The target is a DsrE family protein from Xanthomonadales, possibly a single domain of it, with this sequence: MIMRVSVMVLGAPAESSASRLALAVLEAAWAAGAELDTVFLYHKGTYAALNRARQNDEWRRWSQLASAAGLRCVVCRTAWLSQMGAAATEIVPPFRLGGLADWLGACERSDRVLRFGSLS

The binder is a 121-residue nanobody (VHH), which starts as: QVQLQESGGGLVQAGGSLRLSCAASGRTSSILYMGWFRQAPGTEREFVAAIDVDLGWLYYADSVKGRFTISIDKAKNTVYLQMNSLKPEDTAVYYCAALAALTGVLLRLYWGQGTQVTVSS

Folding the sequences together gives this model.
């Protein structure tokens, strides 16, 4: 059986290791033959989708997983607006707005569901 | 482990109301999200509503917004779905779902056994 993996990221790249660890796990899983479903950016994890994040290697790694592995990169709309206000136009590809429905759907499709970071 | 038990399903006429309940037991402090999905014969299970237990944020499918209300009684570890203005299209088995932390990193989605809702025209 091919393992299918989804992850949630709760911490900002500049403030925690959450996004770095999520990338490492997804890259290792993909290299081991797993299918990748969704990364869901929640709470401060939404900062990974900021336009200014393009200056670090993490943005390139997300883009590679999206294009090569088909990873869906979803930013929670409610969390984004809570953190950034009305400035939704700053979201960079491969990230797209979505909601908890997308996340719970990913959880249903996945054999492994992982959370990196915490709300605080 | 988390166990989920739904109740409150039944037969109701179009335009009517039902209230579903889902009682959680076991490691309930590990629950991060609770919600409802539904599945009609021959279709895929579809999202209905969910609540983020910690933040209190509510989420609804477009097809039920304004008609359904999700709520939680944290003291009883029970989530409710108040379904108003029911339509025949709402006929389905309704499943309670909970996404819980098994470890600091690993999550698991738990399902109830389902409760039938039938809306007659």
């Amino acid at each position: 059986m091919i393992m299918r993996v989804s992850v949630m990221v709760l911490g900002a790249p500049a403030e925690s290791s959450a996004s770095r660890l999520a990338l490492a796990v997804l890259e290792a899983a993909w290299a081991a033959g797993a299918e990748l479903d969704t990364v869901f950016l929640y709470h401060k994890g939404t900062y990974a989708a900021l336009n200014r994040a393009r200056q670090n290697d993490e943005w390139r790694r997300w883009s590679q997983l999206a294009s090569a592995a088909g990873l869906r990169c979803v930013v929670c709309r409610t969390a984004w607006l809570s953190q950034m206000g009305a400035a939704a136009t700053e979201i960079v590809p491969p990230f797209r707005l979505g909601g908890l429905a997308d996340w719970l759907g990913a959880c249903e499709r996945s054999d492994r569901v992982l959370r990196f970071g915490s709300l605080s | 482990q988390v166990q989920l038990q739904e109740s409150g399903g039944g037969l109701v006429q179009a335009g009517g109301s039902l209230r579903l309940s889902c009682a959680a037991s076991g490691r309930t402090s590990s629950i991060l999200y609770m919600g409802w999905f539904r599945q009609a014969p021959g279709t895929e299970r579809e999202f209905v509503a969910a609540i983020d237990v910690d933040l209190g944020w509510l989420y609804y499918a477009d097809s039920v917004k304004g008609r359904f209300t999700i709520s939680i009684d944290k003291a009883k570890n029970t989530v409710y779905l108040q379904m108003n203005s029911l339509k025949p299209e709402d006929t389905a088995v309704y499943y309670c779902a909970a996404l819980a932390a098994l470890t600091g990193v690993l999550l698991r989605l738990y399902w109830g056994q389902g409760t039938q809702v039938t809306v007659s025209s």

The site spans target helices around T78 and L104 and strands carrying M8, Y42 and R112 to F116. Numbering runs sequentially along each chain, without an antibody scheme. All structures and binding effects here are model predictions, not experimental findings. Each step mutates the baseline, meaning the best design so far.

Suppose we introduce L32G, removing a CDR1 leucine that rests against the target's R115. What happens to predicted binding?

It stays put, and the baseline is unchanged. Glycine makes no lasting contact with the target, so the leucine's packing seems dispensable in this setting.

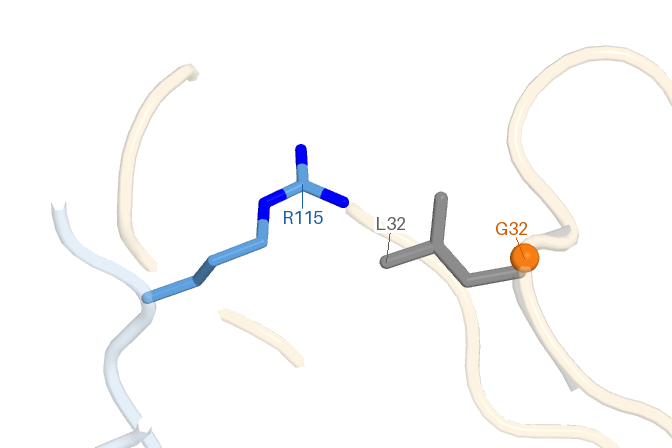
L32G beside the target's R115, with the old side chain in gray, the new one in orange and target residues in blue. Here and below, any dashes link polar atoms that lie close in one sampled model; the text follows the consensus of the predictions, so the two can differ.

CDR3 residue L106 only grazes the target's R112, V113 and L114. If the L106I variant were made, would it lose grip?

No, its predicted grip stays about the same, and the mutation is not kept. Isoleucine brushes V113 and L114 just as lightly, so reshaping this peripheral side chain probably matters little.

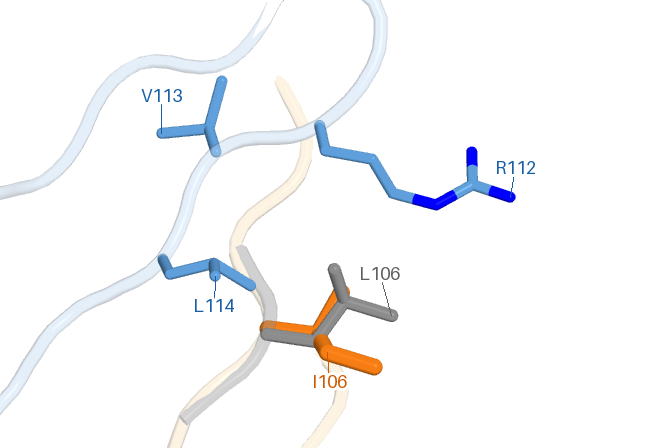
L106I with the target's R112, V113 and L114.

Tell me whether L106F, an aromatic ring in place of that same lightly touching leucine, leaves binding better or worse than the baseline.

Neither; computed binding looks about equal, so leucine stays. Phenylalanine does pack against the target's R112 and L114, but the added contact brings no evident benefit.

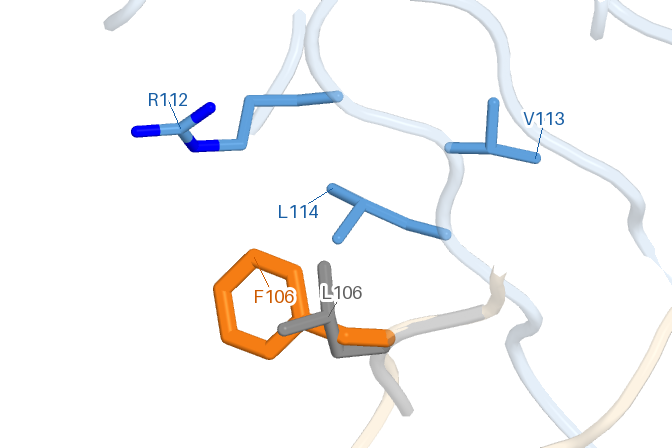
L106F with the target's R112, V113 and L114.

The binder's A101, in CDR3, makes only glancing contact with the target's R115. Is A101R predicted to strengthen or weaken binding?

It is predicted to strengthen it, and A101R joins the baseline. The new arginine lies close to R115, placing positive charge near positive charge, which would ordinarily be unfavorable. The contacts do not explain this gain.

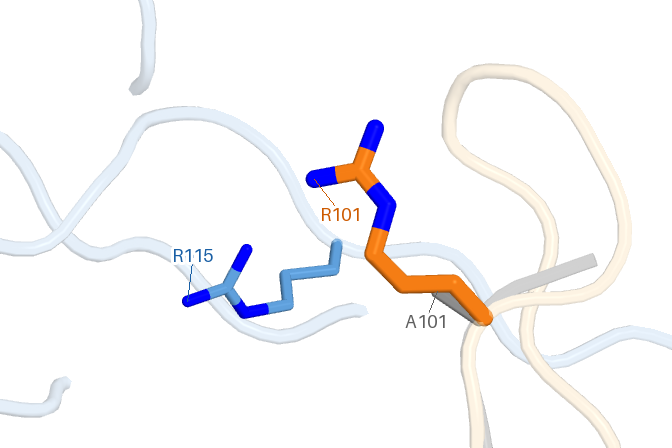
A101R with the target's R115.

In CDR2, D54 lies against the target's L119. Is binding gained or reduced with D54E?

Gained, according to the prediction, and D54E is carried forward. Glutamate keeps the L119 contact and forms a salt bridge with the target's R115. The binder's Y33 also gains a hydrogen bond to R115, and its V105 now packs against that arginine. Glutamate's extra methylene plausibly lets the negative charge reach R115 and settle it among these neighbors.

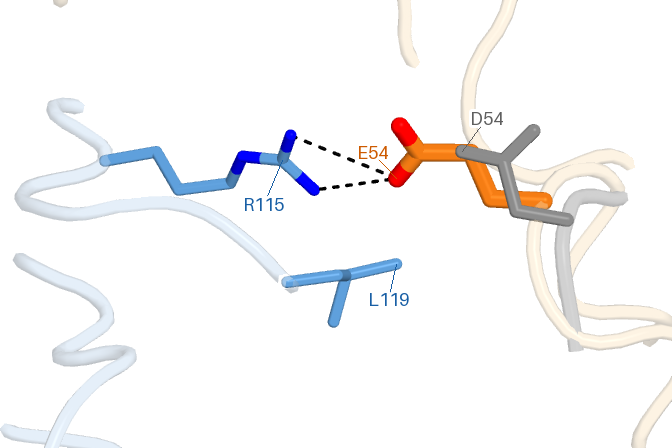
D54E with the target's R115 and L119.

Suppose we introduce L32G again, now alongside A101R + D54E, with the leucine still resting on the target's R115. What happens to predicted binding?

It decreases sharply, so L32 stays. Glycine again offers no stable contact, and this time the hydrogen bond from the binder's Y33 to R115 also disappears. The leucine may now help hold R115 or CDR1 in position for that bond. A mutation that is neutral in one background can be costly in another.

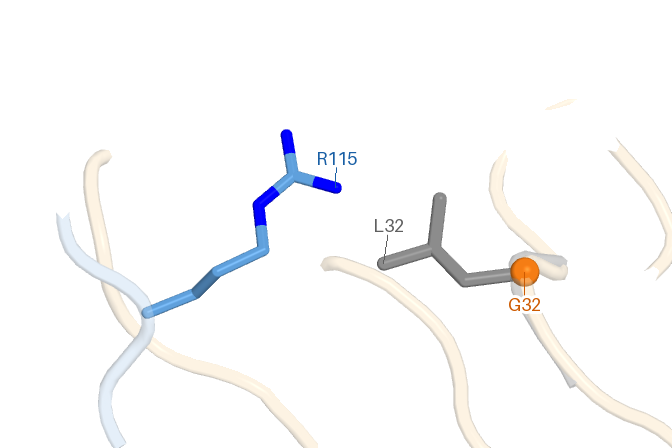
L32G with the target's R115.

In the current baseline, the binder's L106 packs against the target's L114. If L106I were made here, would the variant lose grip?

No, the modelled grip is about the same, and the baseline stands. Isoleucine preserves the L114 contact. The binder's V105 stops packing on the target's R115, apparently at little cost.

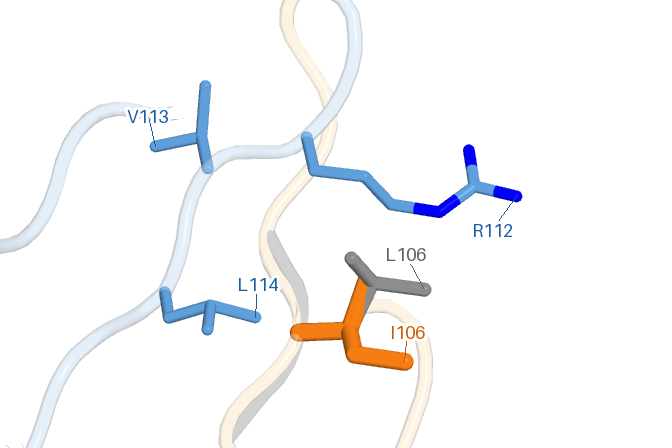
L106I with the target's R112, V113 and L114.

Tell me whether L106V, which shortens the side chain lying on the target's L114, leaves binding better or worse.

Neither; predicted binding is about level, and leucine is retained. Valine still reaches L114, while the binder's V105 again loses its packing on the target's R115. Position 106 seems to accept hydrophobic side chains of several sizes.

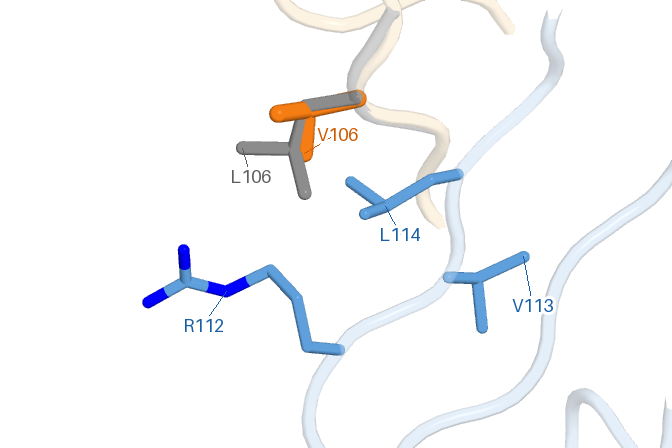
L106V with the target's R112, V113 and L114.

The binder's R101 sits near the like charge of the target's R115. Is R101G predicted to strengthen or weaken binding?

It is predicted to weaken it, so R101 remains. Glycine has no persistent target contact. Although the binder's L106 picks up packing on the target's R112, R115 loses its hydrogen bond with Y33, its salt bridge with E54 and its packing with V105. The arginine may support this arrangement indirectly, and glycine may also make CDR3 more flexible.

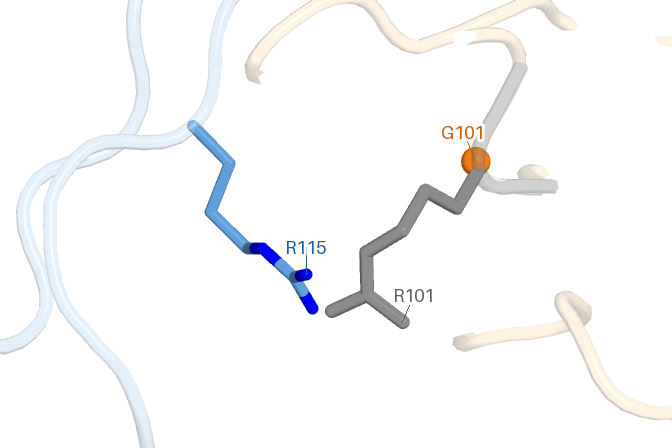
R101G with the target's R115.

Is binding gained or reduced with R101N, which puts a neutral polar side chain in place of the arginine near the target's R115?

Reduced, in the model, and the mutation is dropped. Asparagine finds no steady partner on the target, and the binder's Y33 again loses its hydrogen bond to R115. Glycine's flexibility therefore cannot be the whole story. Arginine outperforms alanine, glycine and asparagine here, perhaps by shaping its surroundings, though the mechanism is uncertain.

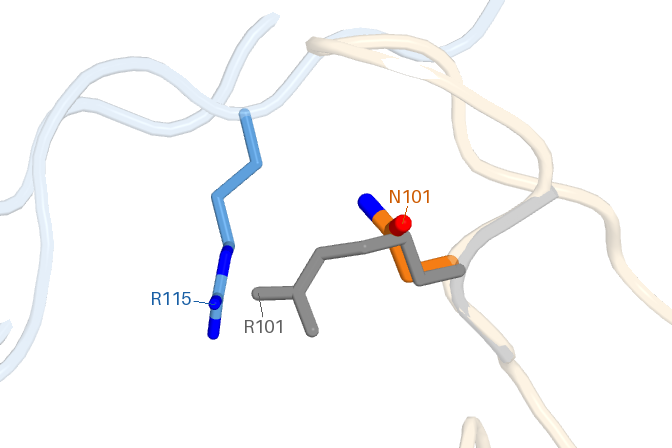
R101N with the target's R115.

Suppose we introduce L99N in CDR3, where the leucine packs against W103, L104 and C107 on a target helix. What happens to predicted binding?

It increases, and L99N enters the baseline. Asparagine hydrogen-bonds to W103 while still touching L104, and the binder's Y33 gains packing on W103. Some packing is lost: binder F47 on target L104, V105 on R115, and L107 on V113. Tryptophan has a ring NH that can donate a hydrogen bond, so a compact polar side chain may suit this otherwise hydrophobic patch.

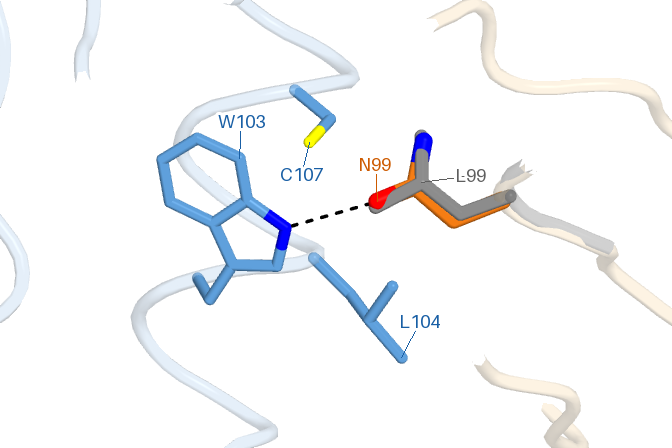
L99N with the target's W103, L104 and C107.

A50, in CDR2, is only just in contact with the target's L100 and L104. If the A50D variant were made, would it lose grip?

Yes, its predicted grip would loosen greatly, so alanine stays. Aspartate presses against both leucines, and the binder's Y59 loses its hydrogen bond to the target's Y42. The likely problem is a charged group giving up water to sit against nonpolar side chains that cannot compensate it.

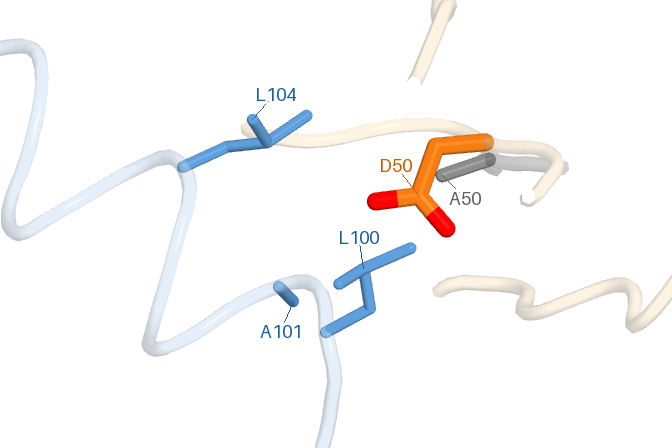
A50D with the target's L100, A101 and L104.

In CDR1, Y33 packs against the target's M8, Y42, L100 and W103 and hydrogen-bonds to R115. Tell me whether Y33I leaves binding better or worse.

Worse, by prediction, and tyrosine is kept. Isoleucine packs only on L100 and L104. Elsewhere, binder W57 loses contact with target S82, and Y59 loses its hydrogen bond to Y42. New packing of binder A50 on target L100, Y59 on G99 and L107 on V113 does not make up the difference. Tyrosine probably suits this spot because its ring spans a broad surface while its hydroxyl can engage R115.

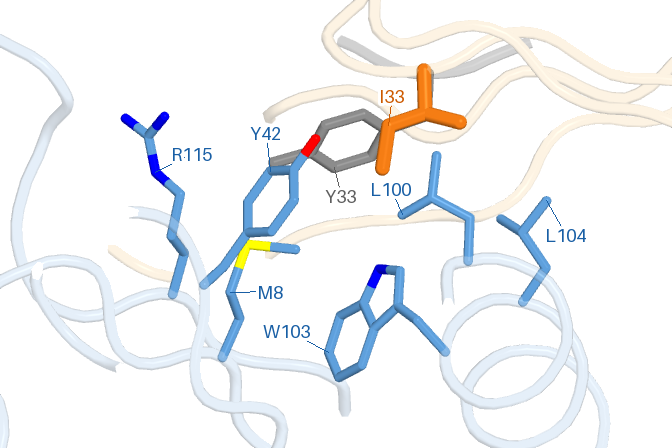
Y33I with the target's M8, Y42, L100, W103, L104 and R115.

CDR3 residue L109 lies against the target's C107 and E108. Is L109K predicted to strengthen or weaken binding?

It is predicted to weaken it severely, and L109 stays. Lysine keeps both contacts and hydrogen-bonds to the backbone of the target's C107, E108 and S110, but forms no salt bridge with E108. The binder's N99 loses its packing on target L104, while L107 regains V113. The contacts do not readily explain so large a drop; the cost of stripping water from lysine may outweigh its new bonds.

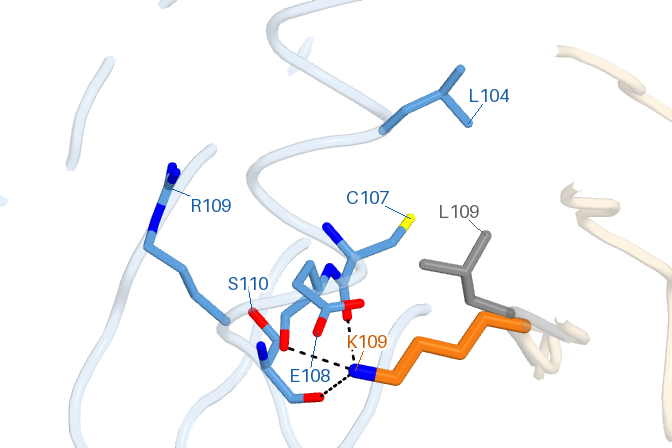
L109K with the target's L104, C107, E108, R109 and S110.

The binder's N99 hydrogen-bonds to the target's W103 and packs on L104. Is binding gained or reduced with N99Q?

Greatly reduced, as modelled, so asparagine remains. Glutamine keeps the W103 hydrogen bond but not the L104 contact. The binder's Y33 comes off W103, and its L109 comes off C107 and E108, although F47 regains target L104 and L107 regains V113. The hydrogen bond alone is evidently insufficient, and the longer side chain probably disturbs the fit of its neighbors.

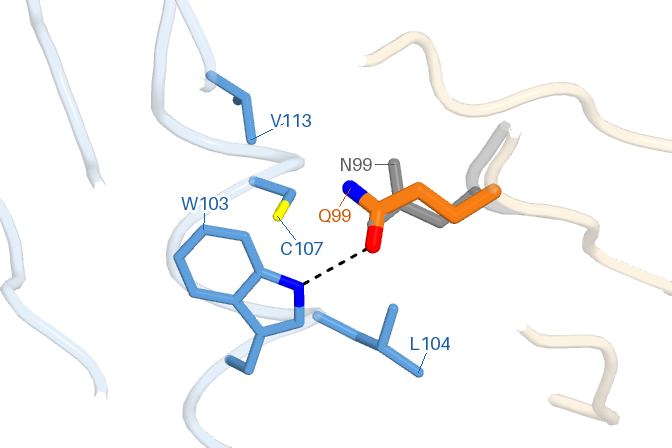
N99Q with the target's W103, L104, C107 and V113.

The best design overall is D54E + L99N + A101R, predicted to bind far better than the start and with a confidently modelled interface: QVQLQESGGGLVQAGGSLRLSCAASGRTSSILYMGWFRQAPGTEREFVAAIDVELGWLYYADSVKGRFTISIDKAKNTVYLQMNSLKPEDTAVYYCAANARLTGVLLRLYWGQGTQVTVSS

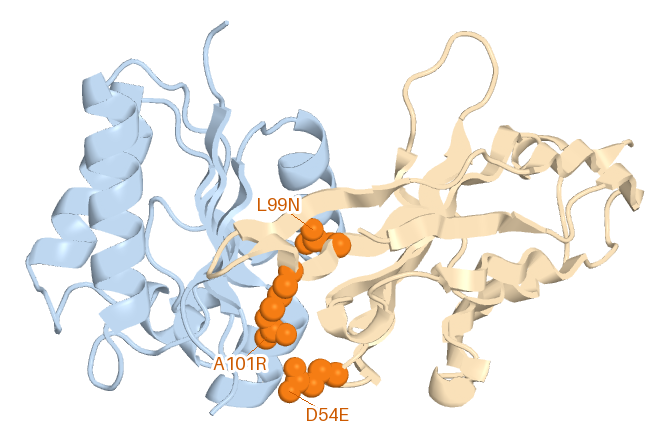
The final complex, with the target in pale blue, the binder in pale orange and the side chains that differ from the start as orange spheres.

What does this target want from a binder?

The predictions favor a tyrosine at binder position 33, spanning the target's M8, Y42, L100 and W103 and hydrogen-bonding to R115. Around R115 they also favor leucine at 32, arginine at 101 and glutamate at 54, although the E54 salt bridge does not show up in the final model. Along the target helix running from L100 to E108, they favor asparagine at binder position 99, a small uncharged residue at 50 and a hydrophobic leucine at 109. Position 106 tolerates each hydrophobic replacement tried.

The rest of the modelled interface rests on residues that no step tests. The binder's D52 and Y59 hydrogen-bond to the target's Y42, and W57 covers Y42, T78, A79 and S82. The binder's V105 and L107 pair backbone to backbone with the target strand at R115 and V113. In the framework, F37 and F47 pack against the target's L104 and A101, while R45 forms a salt bridge with E108.

The predictions argue against aspartate at binder position 50, lysine at 109, glutamine at 99, and shrinking Y33, R101 or, once A101R + D54E is present, L32. Extra contacts alone are a poor guide, so each mutation is best judged by what it does to its neighbors in the current background.